Substitutions in a minibinder against ribosomal protein bL17

The starting design is a helical minibinder of 74 residues, set against bL17, a protein of the bacterial large ribosomal subunit. All structures and outcomes here are computed predictions about the interface, not measurements.

Target: MRHQRSGKKLGRNSAHRKALYSNLAGALIEHGRIQTTEAKAKAVKPFAEKLITLGKRGDLHARRQALAALRSNDVVHRLFAEIAPRFSDRPGGYTRIVKLGPRQGDAADMVYLELVDFEPATSPLAPPRARREDTAPAEA

Starting design: SIYEELKEKIKEYDDLLEFLELALDKIDESGNEKLLEPAMRAYMLYRIEDDPDEKRRIVEKALEKIEEIEEAQQ

Computed backbone of the complex, before any changes:
Amino acid sequence: MRHQRSGKKLGRNSAHRKALYSNLAGALIEHGRIQTTEAKAKAVKPFAEKLITLGKRGDLHARRQALAALRSNDVVHRLFAEIAPRFSDRPGGYTRIVKLGPRQGDAADMVYLELVDFEPATSPLAPPRARREDTAPAEA
Amino acid sequence: SIYEELKEKIKEYDDLLEFLELALDKIDESGNEKLLEPAMRAYMLYRIEDDPDEKRRIVEKALEKIEEIEEAQQ
Repeated sequence: MRHQRSGKKLGRNSAHRKALYSNLAGALIEHGRIQTTEAKAKAVKPFAEKLITLGKRGDLHARRQALAALRSNDVVHRLFAEIAPRFSDRPGGYTRIVKLGPRQGDAADMVYLELVDFEPATSPLAPPRARREDTAPAEA
Repeated sequence: SIYEELKEKIKEYDDLLEFLELALDKIDESGNEKLLEPAMRAYMLYRIEDDPDEKRRIVEKALEKIEEIEEAQQ
């Protein structure tokens, strides 16, 4: 019992934590938005943005790196085929953090981490008219 | 301090990914959860970085953040 255990055995919490963060990045890619604590979002944000950059490169090496990090062929396929092409004309800054305030119970600071092109799934009840142009008489 | 331990320990590692894994274990053992963010961020970024100079910068930035957090806790 006194026999020394290396601190490396306690690294099991570390391995679980690594999987958690990879899963958070994967969920962001799949759903466009996740809700998590601010601390986790800040850790995941640059990692998720780098993954999107890998998807924009599109080469085999980038795909293998993304797969090693995300550990899911389905998530990597979506990243490369669907998500990253949507950012082809943006040089960076693919995600943003939106503060939600403290959660009840443990009062953790909660946020959304979302893709910057994420639009909440809403009914297209009223298309944005401000973009359309002024319906000013100059055009019609 | 965790910073001072890590600053000494980094000299013993050729593979900085192994160093980052040690850093995560030490932070977990310490109970100082505020140090997890910079360490986890560095770990995740390091794994997908190809440029050796950027890999080193990722680790160095994590150590700077850890030092800042520990100093703020005094």

The binder's second helix faces the target's L10, R17 and K18. Its third helix runs across the target's Y21, A43, P46 and F47, and the loop that follows reaches the target's K50, R57, H61 and Q65. Each candidate is made from the current lead and ranked against it, with the starting design as the first lead.

1. What happens with I to T at position 48, where the binder's third helix rests against the target's F47, K50, L51 and L54? Result: Predicted affinity decreases, and the starting design remains the lead. The candidate cannot be placed reliably on the target. Threonine is smaller and more polar than isoleucine, so it probably covers this largely nonpolar patch less well.

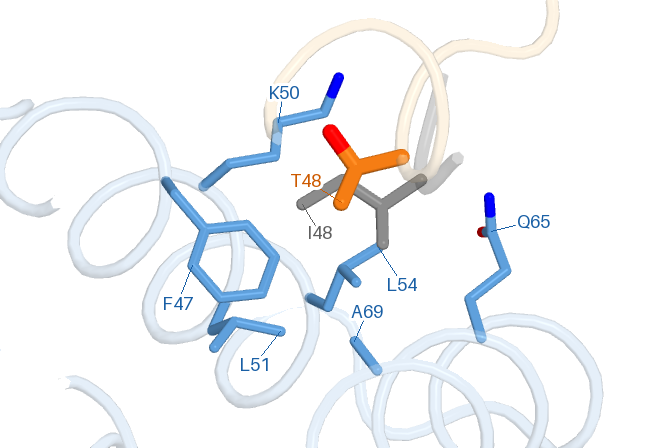
I to T at position 48, with the old side chain gray, the new one orange and target residues, including F47, K50, L51 and L54, blue. The close-ups each come from a single predicted structure, whose polar contacts are dashed; the text counts only contacts that most of the models share.

2. The binder's D28 forms a salt bridge with the target's R17, and its Y43 lies against the target's K18. What follows from D to T at position 28 together with Y to E at position 43? Result: This is a poorer predicted binder, with no dependable pose, and the lead stands. Losing either the charge pair or the aromatic surface could be responsible.

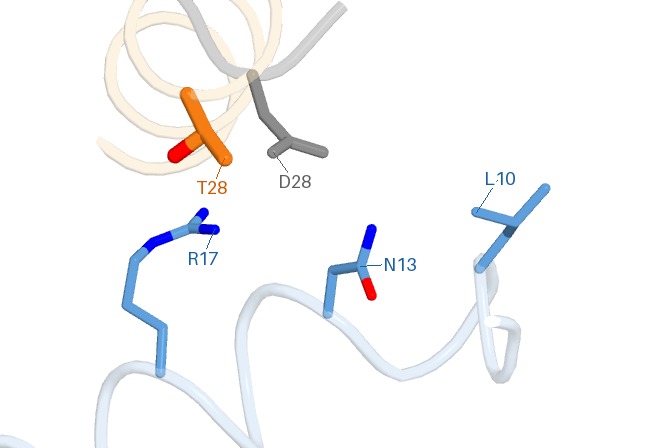
D to T at position 28, near the target's L10, N13 and R17.

3. In the binder's second helix, E21 makes a salt bridge with the target's K18. What does E to D at position 21 do? Result: Predicted affinity increases, and this candidate becomes the current lead. D21 keeps the bridge, while the binder's I48 loses touch with the target's L54 and the binder's D50 loses its bridge to the target's R57. A shorter acid may hold the lysine with less flexibility to give up, but the contacts alone do not explain the gain.

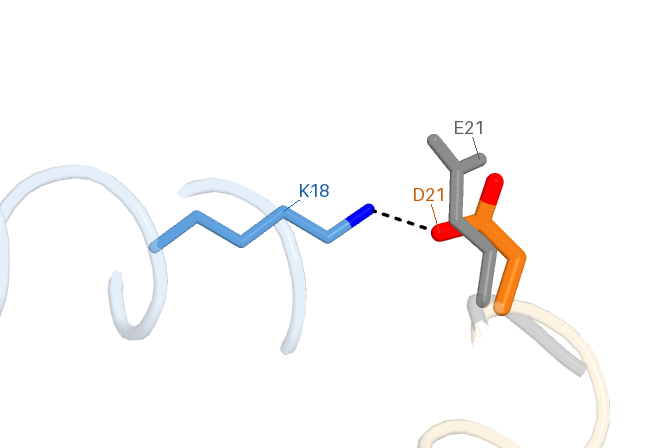
E to D at position 21, beside the target's K18.

4. How about D to Q at position 28 with E to F at position 37? The aspartate pairs with the target's R17, and the glutamate, in the third helix, leans on the target's K42 and A43. Result: The combination is computed to be strongly unfavorable and is dropped. No trustworthy pose emerges. Removing acids beside a positively charged surface plausibly hurts, though the cost cannot be assigned to either substitution.

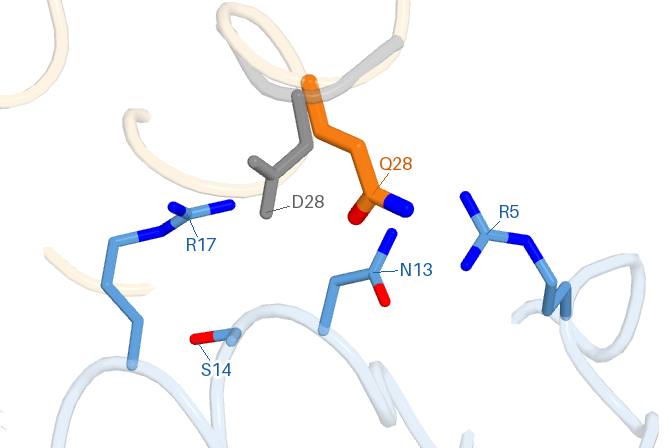
D to Q at position 28, overlaid on the earlier design's pose near the target's N13, S14 and R17.

5. The binder's loop residue D50 hydrogen-bonds to the target's H61 and Q65. What should we expect of D to L at position 50? Result: Predicted affinity decreases, so D50 stays. The binding position is uncertain. Leucine's side chain cannot make hydrogen bonds, which likely leaves it ill suited to these polar partners.

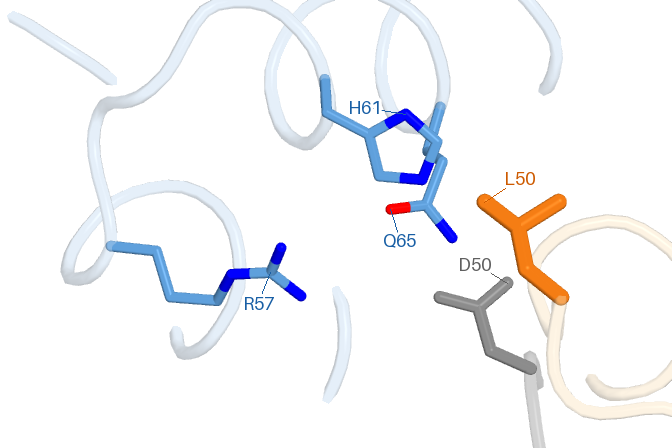
D to L at position 50, with the target's R57, H61 and Q65.

6. Next door in the loop, the binder's E49 forms a salt bridge with the target's K50. How does E to D at position 49 fare? Result: The candidate is a poorer predicted binder and is set aside. It has no reliable pose to inspect, but since the charge is unchanged, reach may be what matters. The shortening that suits position 21 does not transfer here.

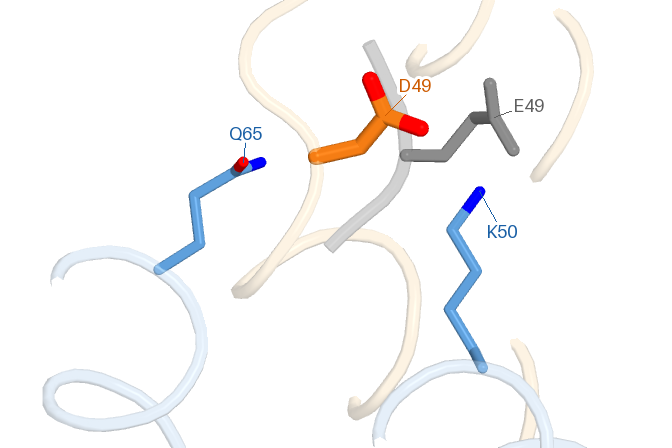
E to D at position 49, with the target's K50 and Q65.

7. What comes of L to Q at position 24, where the binder's second helix only grazes the target's S14 and K18? Result: The substitution is computed to be unfavorable, and L24 is retained. The binder sits differently, with Q24 against the target's L20 and hydrogen-bonded to the target's K40. The leucine may help maintain the lead's arrangement despite making little direct contact.

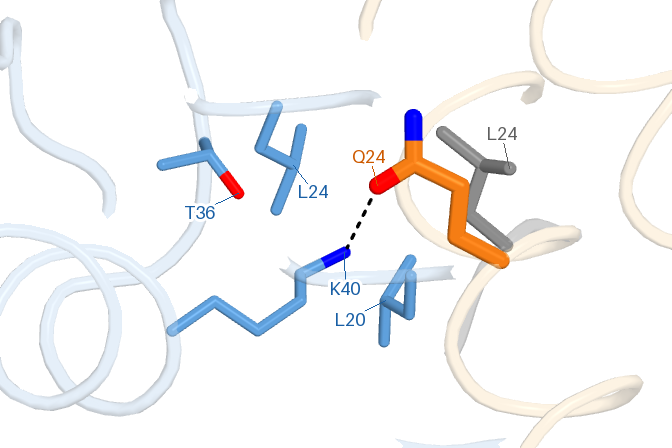
L to Q at position 24 near the target's L20 and K40, with the earlier binder overlaid on the new pose.

8. The lead's D21 pairs with the target's K18. What is the effect of D to W at position 21? Result: Predicted affinity decreases sharply, and the aspartate stays. No convincing placement is found. Tryptophan removes the negative charge and adds considerable bulk, and either change could upset this site.

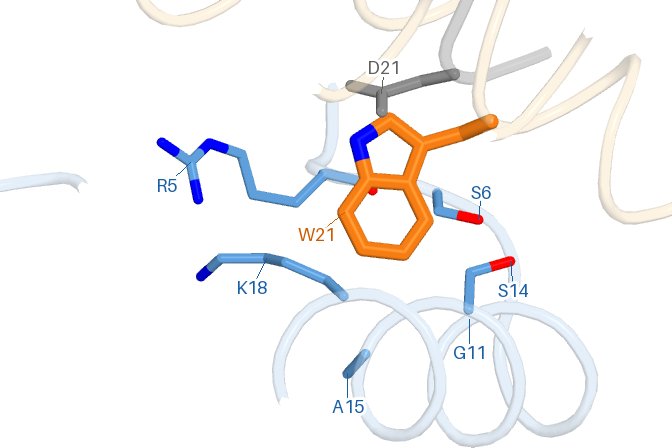
D to W at position 21, with the target's S14, A15 and K18.

9. From the third helix, the binder's Y43 lies against that same target K18. What about Y to W at position 43? Result: This is a much better predicted binder and becomes the current lead, carrying D21 and W43. The tryptophan still rests on the lysine. Elsewhere, the binder's D25 gains a hydrogen bond to the target's S14, and the binder's L45 meets the target's F47. The broader ring probably covers the lysine's long side chain more fully and may settle both helices against the target.

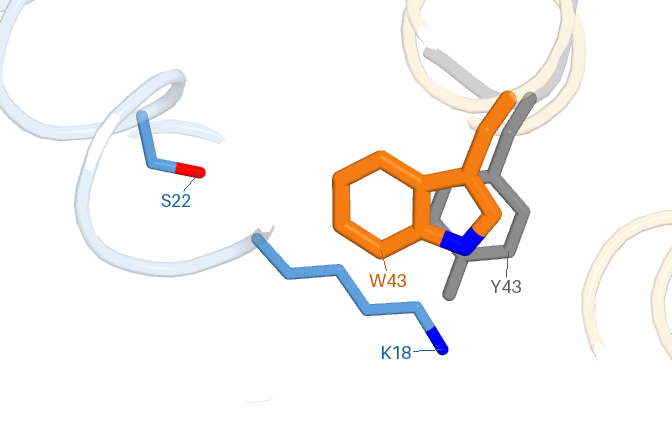
Y to W at position 43, with the target's K18 and S22.

10. How does this lead respond to D to H at position 50, replacing the aspartate that hydrogen-bonds to the target's H61 and Q65? Result: The substitution is computed to be highly unfavorable and is not kept. The binder adopts another pose, in which H50 has no consistent partner. Polarity alone seems insufficient, and aspartate's charge or compact shape may be needed.

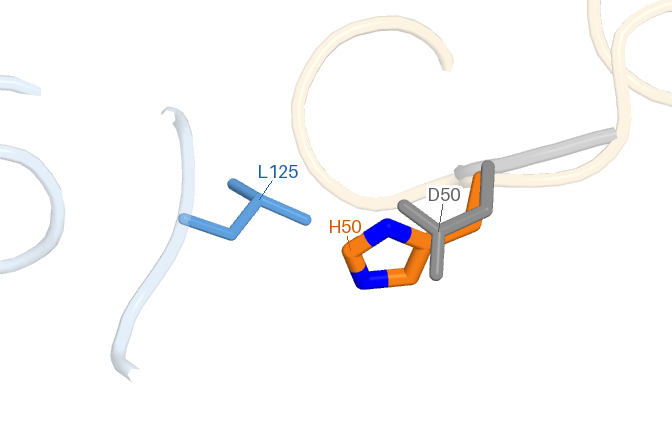
D to H at position 50, with the target's L125 and the earlier binder overlaid on the new pose.

11. The binder's E37 touches the target's K42 and A43. What does E to L at position 37 bring? Result: Predicted affinity decreases, leaving the lead unchanged. Leucine touches the same residues, so the contacts offer no clear explanation. A general attraction between the acid and the nearby lysine may be lost.

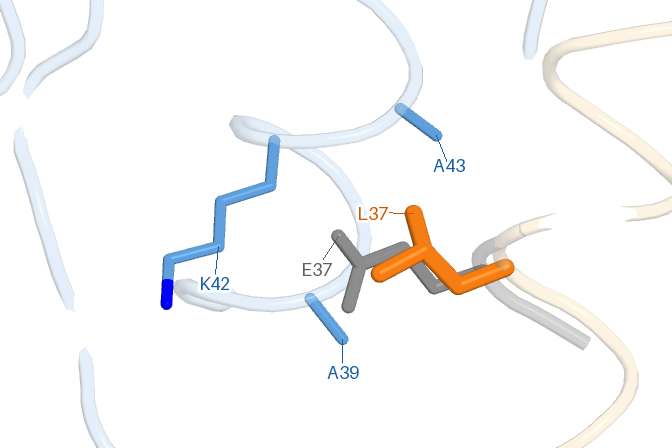
E to L at position 37, with the target's A39, K42 and A43.

12. Midway along the third helix, the binder's M40 nestles among the target's R17, K18 and Y21. What happens with M to W at position 40? Result: The candidate is a far poorer predicted binder, and M40 remains. Its pose is unresolved. A flexible methionine can probably follow a space that a large, rigid ring cannot fit.

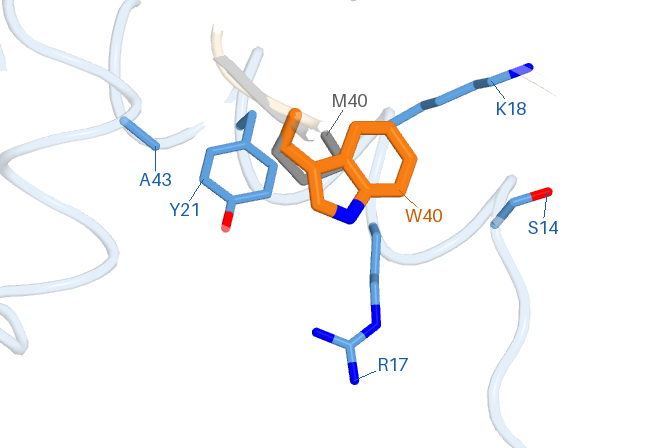
M to W at position 40, among the target's R17, K18 and Y21.

13. Return to the salt bridge between the binder's E49 and the target's K50. Where does E to S at position 49 take us? Result: It is computed to be unfavorable, so E49 stays. Serine makes only glancing contact with the target's K50 and Q65, and the binder's E54 takes up a bridge to that lysine, apparently without making up the loss. Together with the aspartate candidate, this suggests that position 49 needs both length and charge.

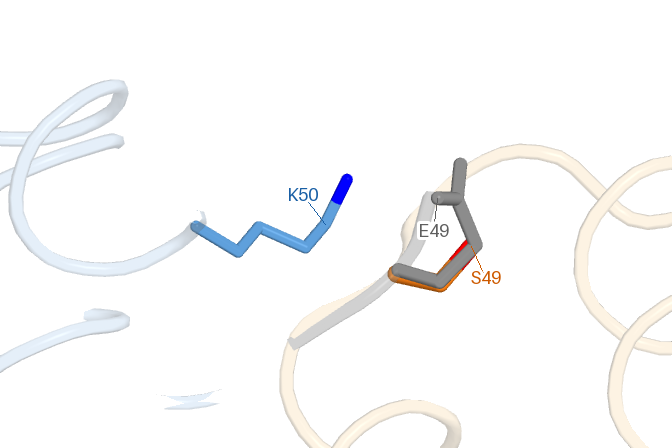
E to S at position 49, beside the target's K50.

14. The binder's E12, in the first helix, just brushes the target's H3, while its D28 pairs with the target's R17. What if we make E to L at position 12 and D to L at position 28? Result: Predicted affinity decreases, and neither substitution is carried forward. In an altered pose, L28 lies on the target's L20 and L12 skims the target's Q104 and G105. Losing the salt bridge may free the binder to move, although position 12 could contribute.

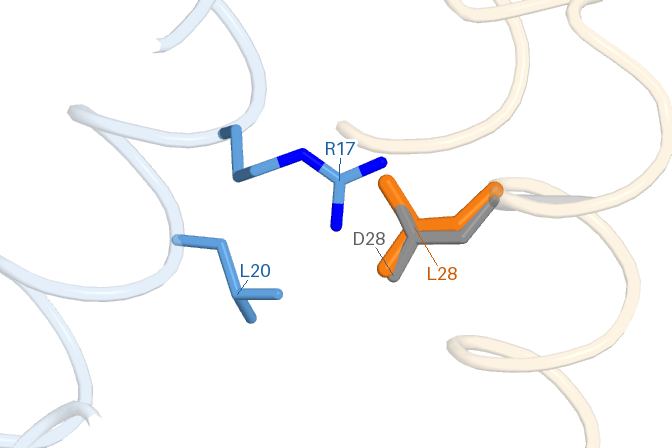
D to L at position 28 near the target's R17 and L20, with the earlier binder overlaid on the new pose.

15. Starting from those same contacts with the target's H3 and R17, what of E to F at position 12 with D to N at position 28? Result: This is a much poorer predicted binder, and the lead holds. The binder again shifts, putting N28 against the target's L20 and F12 faintly in touch with the target's Q104. Asparagine resembles aspartate but lacks its charge, which points to a role for the acid, though the paired substitution prevents a firm conclusion.

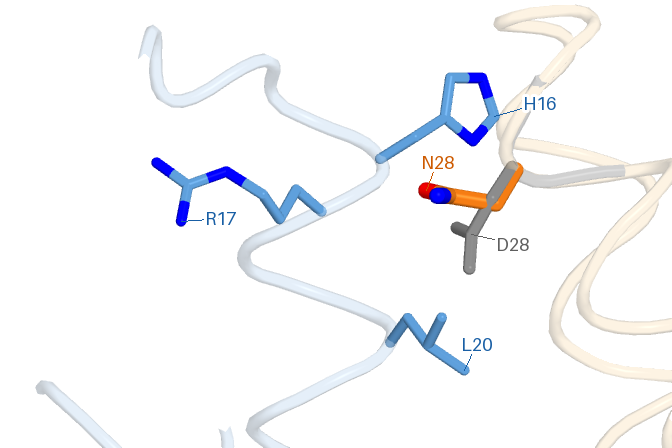
D to N at position 28 near the target's H16, R17 and L20, with the earlier binder overlaid on the new pose.

16. The binder's L36 rests on the target's R17, and its E37 on the target's K42 and A43. How do L to E at position 36 and E to M at position 37 fare together? Result: Predicted affinity increases, and both join D21 and W43 in the current lead. E36 lies against the target's R17 and Y21, forming a salt bridge with the arginine and a hydrogen bond with the tyrosine. M37 keeps its predecessor's neighbors. The binder's I48 regains the target's L54 but loses a backbone hydrogen bond with the target's Q65. The new polar contacts are a plausible source of the gain, but neither substitution is tested alone.

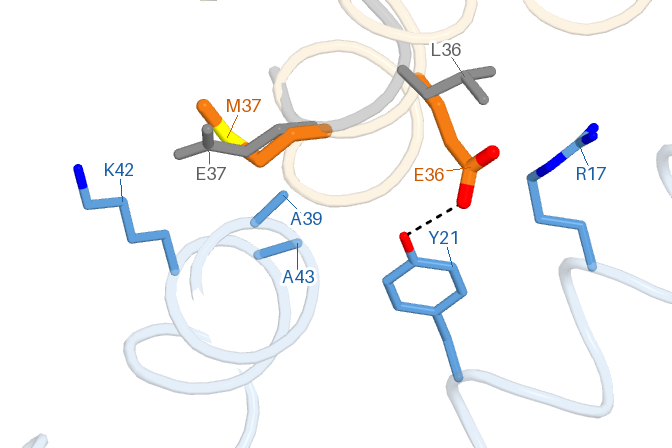
L to E at position 36 and E to M at position 37, with the target's R17, Y21, K42 and A43.

17. In this lead, the binder's D50 still hydrogen-bonds to the target's H61 and Q65. What does D to L at position 50 do in this setting? Result: Predicted affinity decreases steeply, and D50 is kept. The binder is repositioned, and L50 finds no lasting contact. Like the earlier leucine and histidine candidates, this suggests that the aspartate helps anchor the loop.

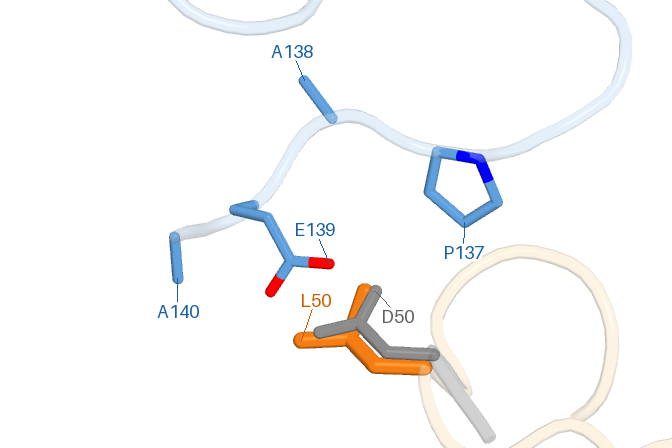
D to L at position 50, with the target's P137 through A140 and the earlier binder overlaid on the new pose.

18. The binder's R41, in the third helix, lies over the target's A43 and P46. What follows from R to V at position 41? Result: The substitution is computed to be strongly unfavorable and is left behind. Valine touches the same residues, but the binder's E36 no longer rests against the target's Y21, and the binder's M44 loses the target's V44. A short, branched residue that is less suited to a helix may disturb how its neighbors sit.

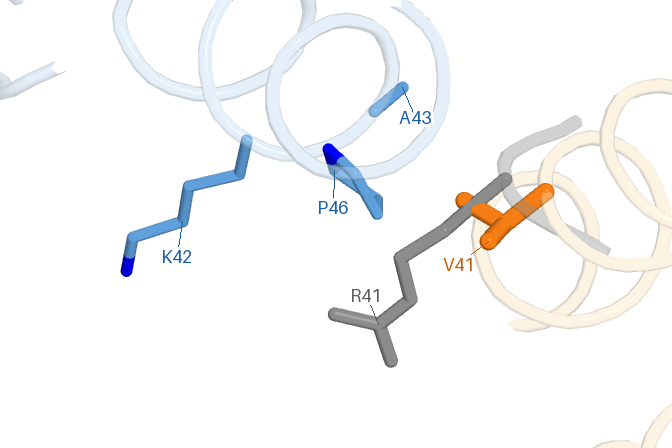
R to V at position 41, with the target's K42, A43 and P46.

19. With the binder's D21 bridging to the target's K18 and its R41 on the target's A43 and P46, what comes of D to R at position 21 plus R to T at position 41? Result: The candidate is a far poorer predicted binder, and the lead is unchanged. R21 puts a positive charge near the target's K18, while T41 hydrogen-bonds to the backbone of the target's A43 and touches the target's P46. The binder's D25 loses the target's L10 and S14, and the binder's E36 loses its hydrogen bond to the target's Y21. Charge repulsion and another short, branched residue at position 41 may both contribute.

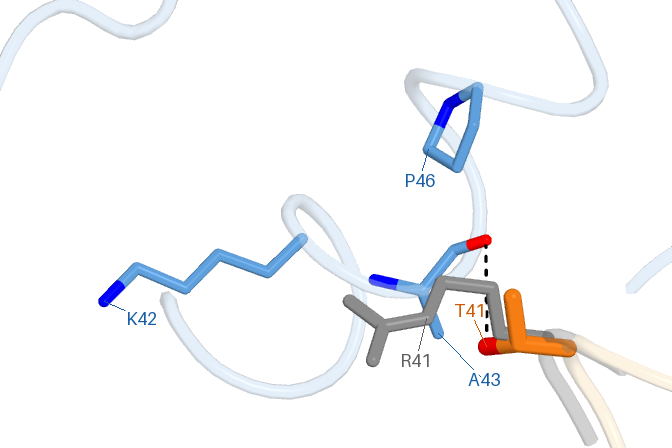
R to T at position 41, with the target's K42, A43 and P46.

The best of the series is candidate 16, a much better predicted binder than the starting design, with a confidently modelled interface. It carries E to D at position 21, L to E at position 36, E to M at position 37 and Y to W at position 43.

Final design: SIYEELKEKIKEYDDLLEFLDLALDKIDESGNEKLEMPAMRAWMLYRIEDDPDEKRRIVEKALEKIEEIEEAQQ

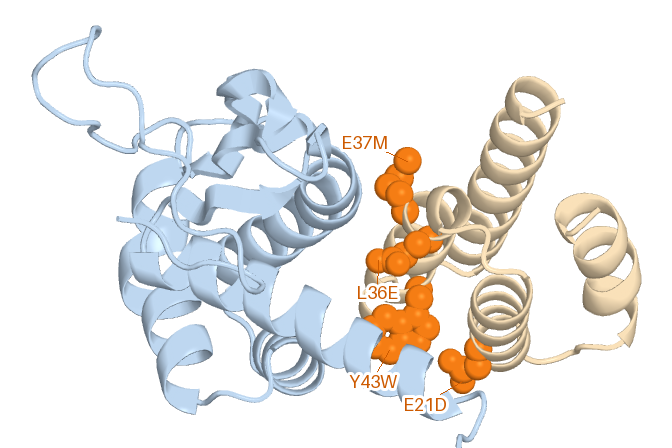
The final complex, with the target pale blue, the binder pale orange and the side chains that differ from the start as orange spheres.

So what does this target want from a binder? The predictions favor acids of suitable length around a nonpolar center. On the binder, that means a short aspartate at position 21 for the target's K18, a longer glutamate at 49 for the target's K50, and aspartate at 50 for the target's H61 and Q65. Acids at binder positions 28 and 36 suit the target's R17, although the evidence for them, as for methionine at 37, comes only from paired substitutions.

Along the binder's third helix, the predictions favor flexible methionine at 40, broad tryptophan at 43 and hydrophobic isoleucine at 48, with a long arginine at 41. The binder's M44 and L45 complete the modelled contact around the target's F47 but are never varied.

The predictions argue against removing or reversing the binder's negative charges at 21, 28, 49 and 50, and against tryptophan at 21 or 40, short branched residues at 41, leucine at 37, and polar replacements at 24 or 48.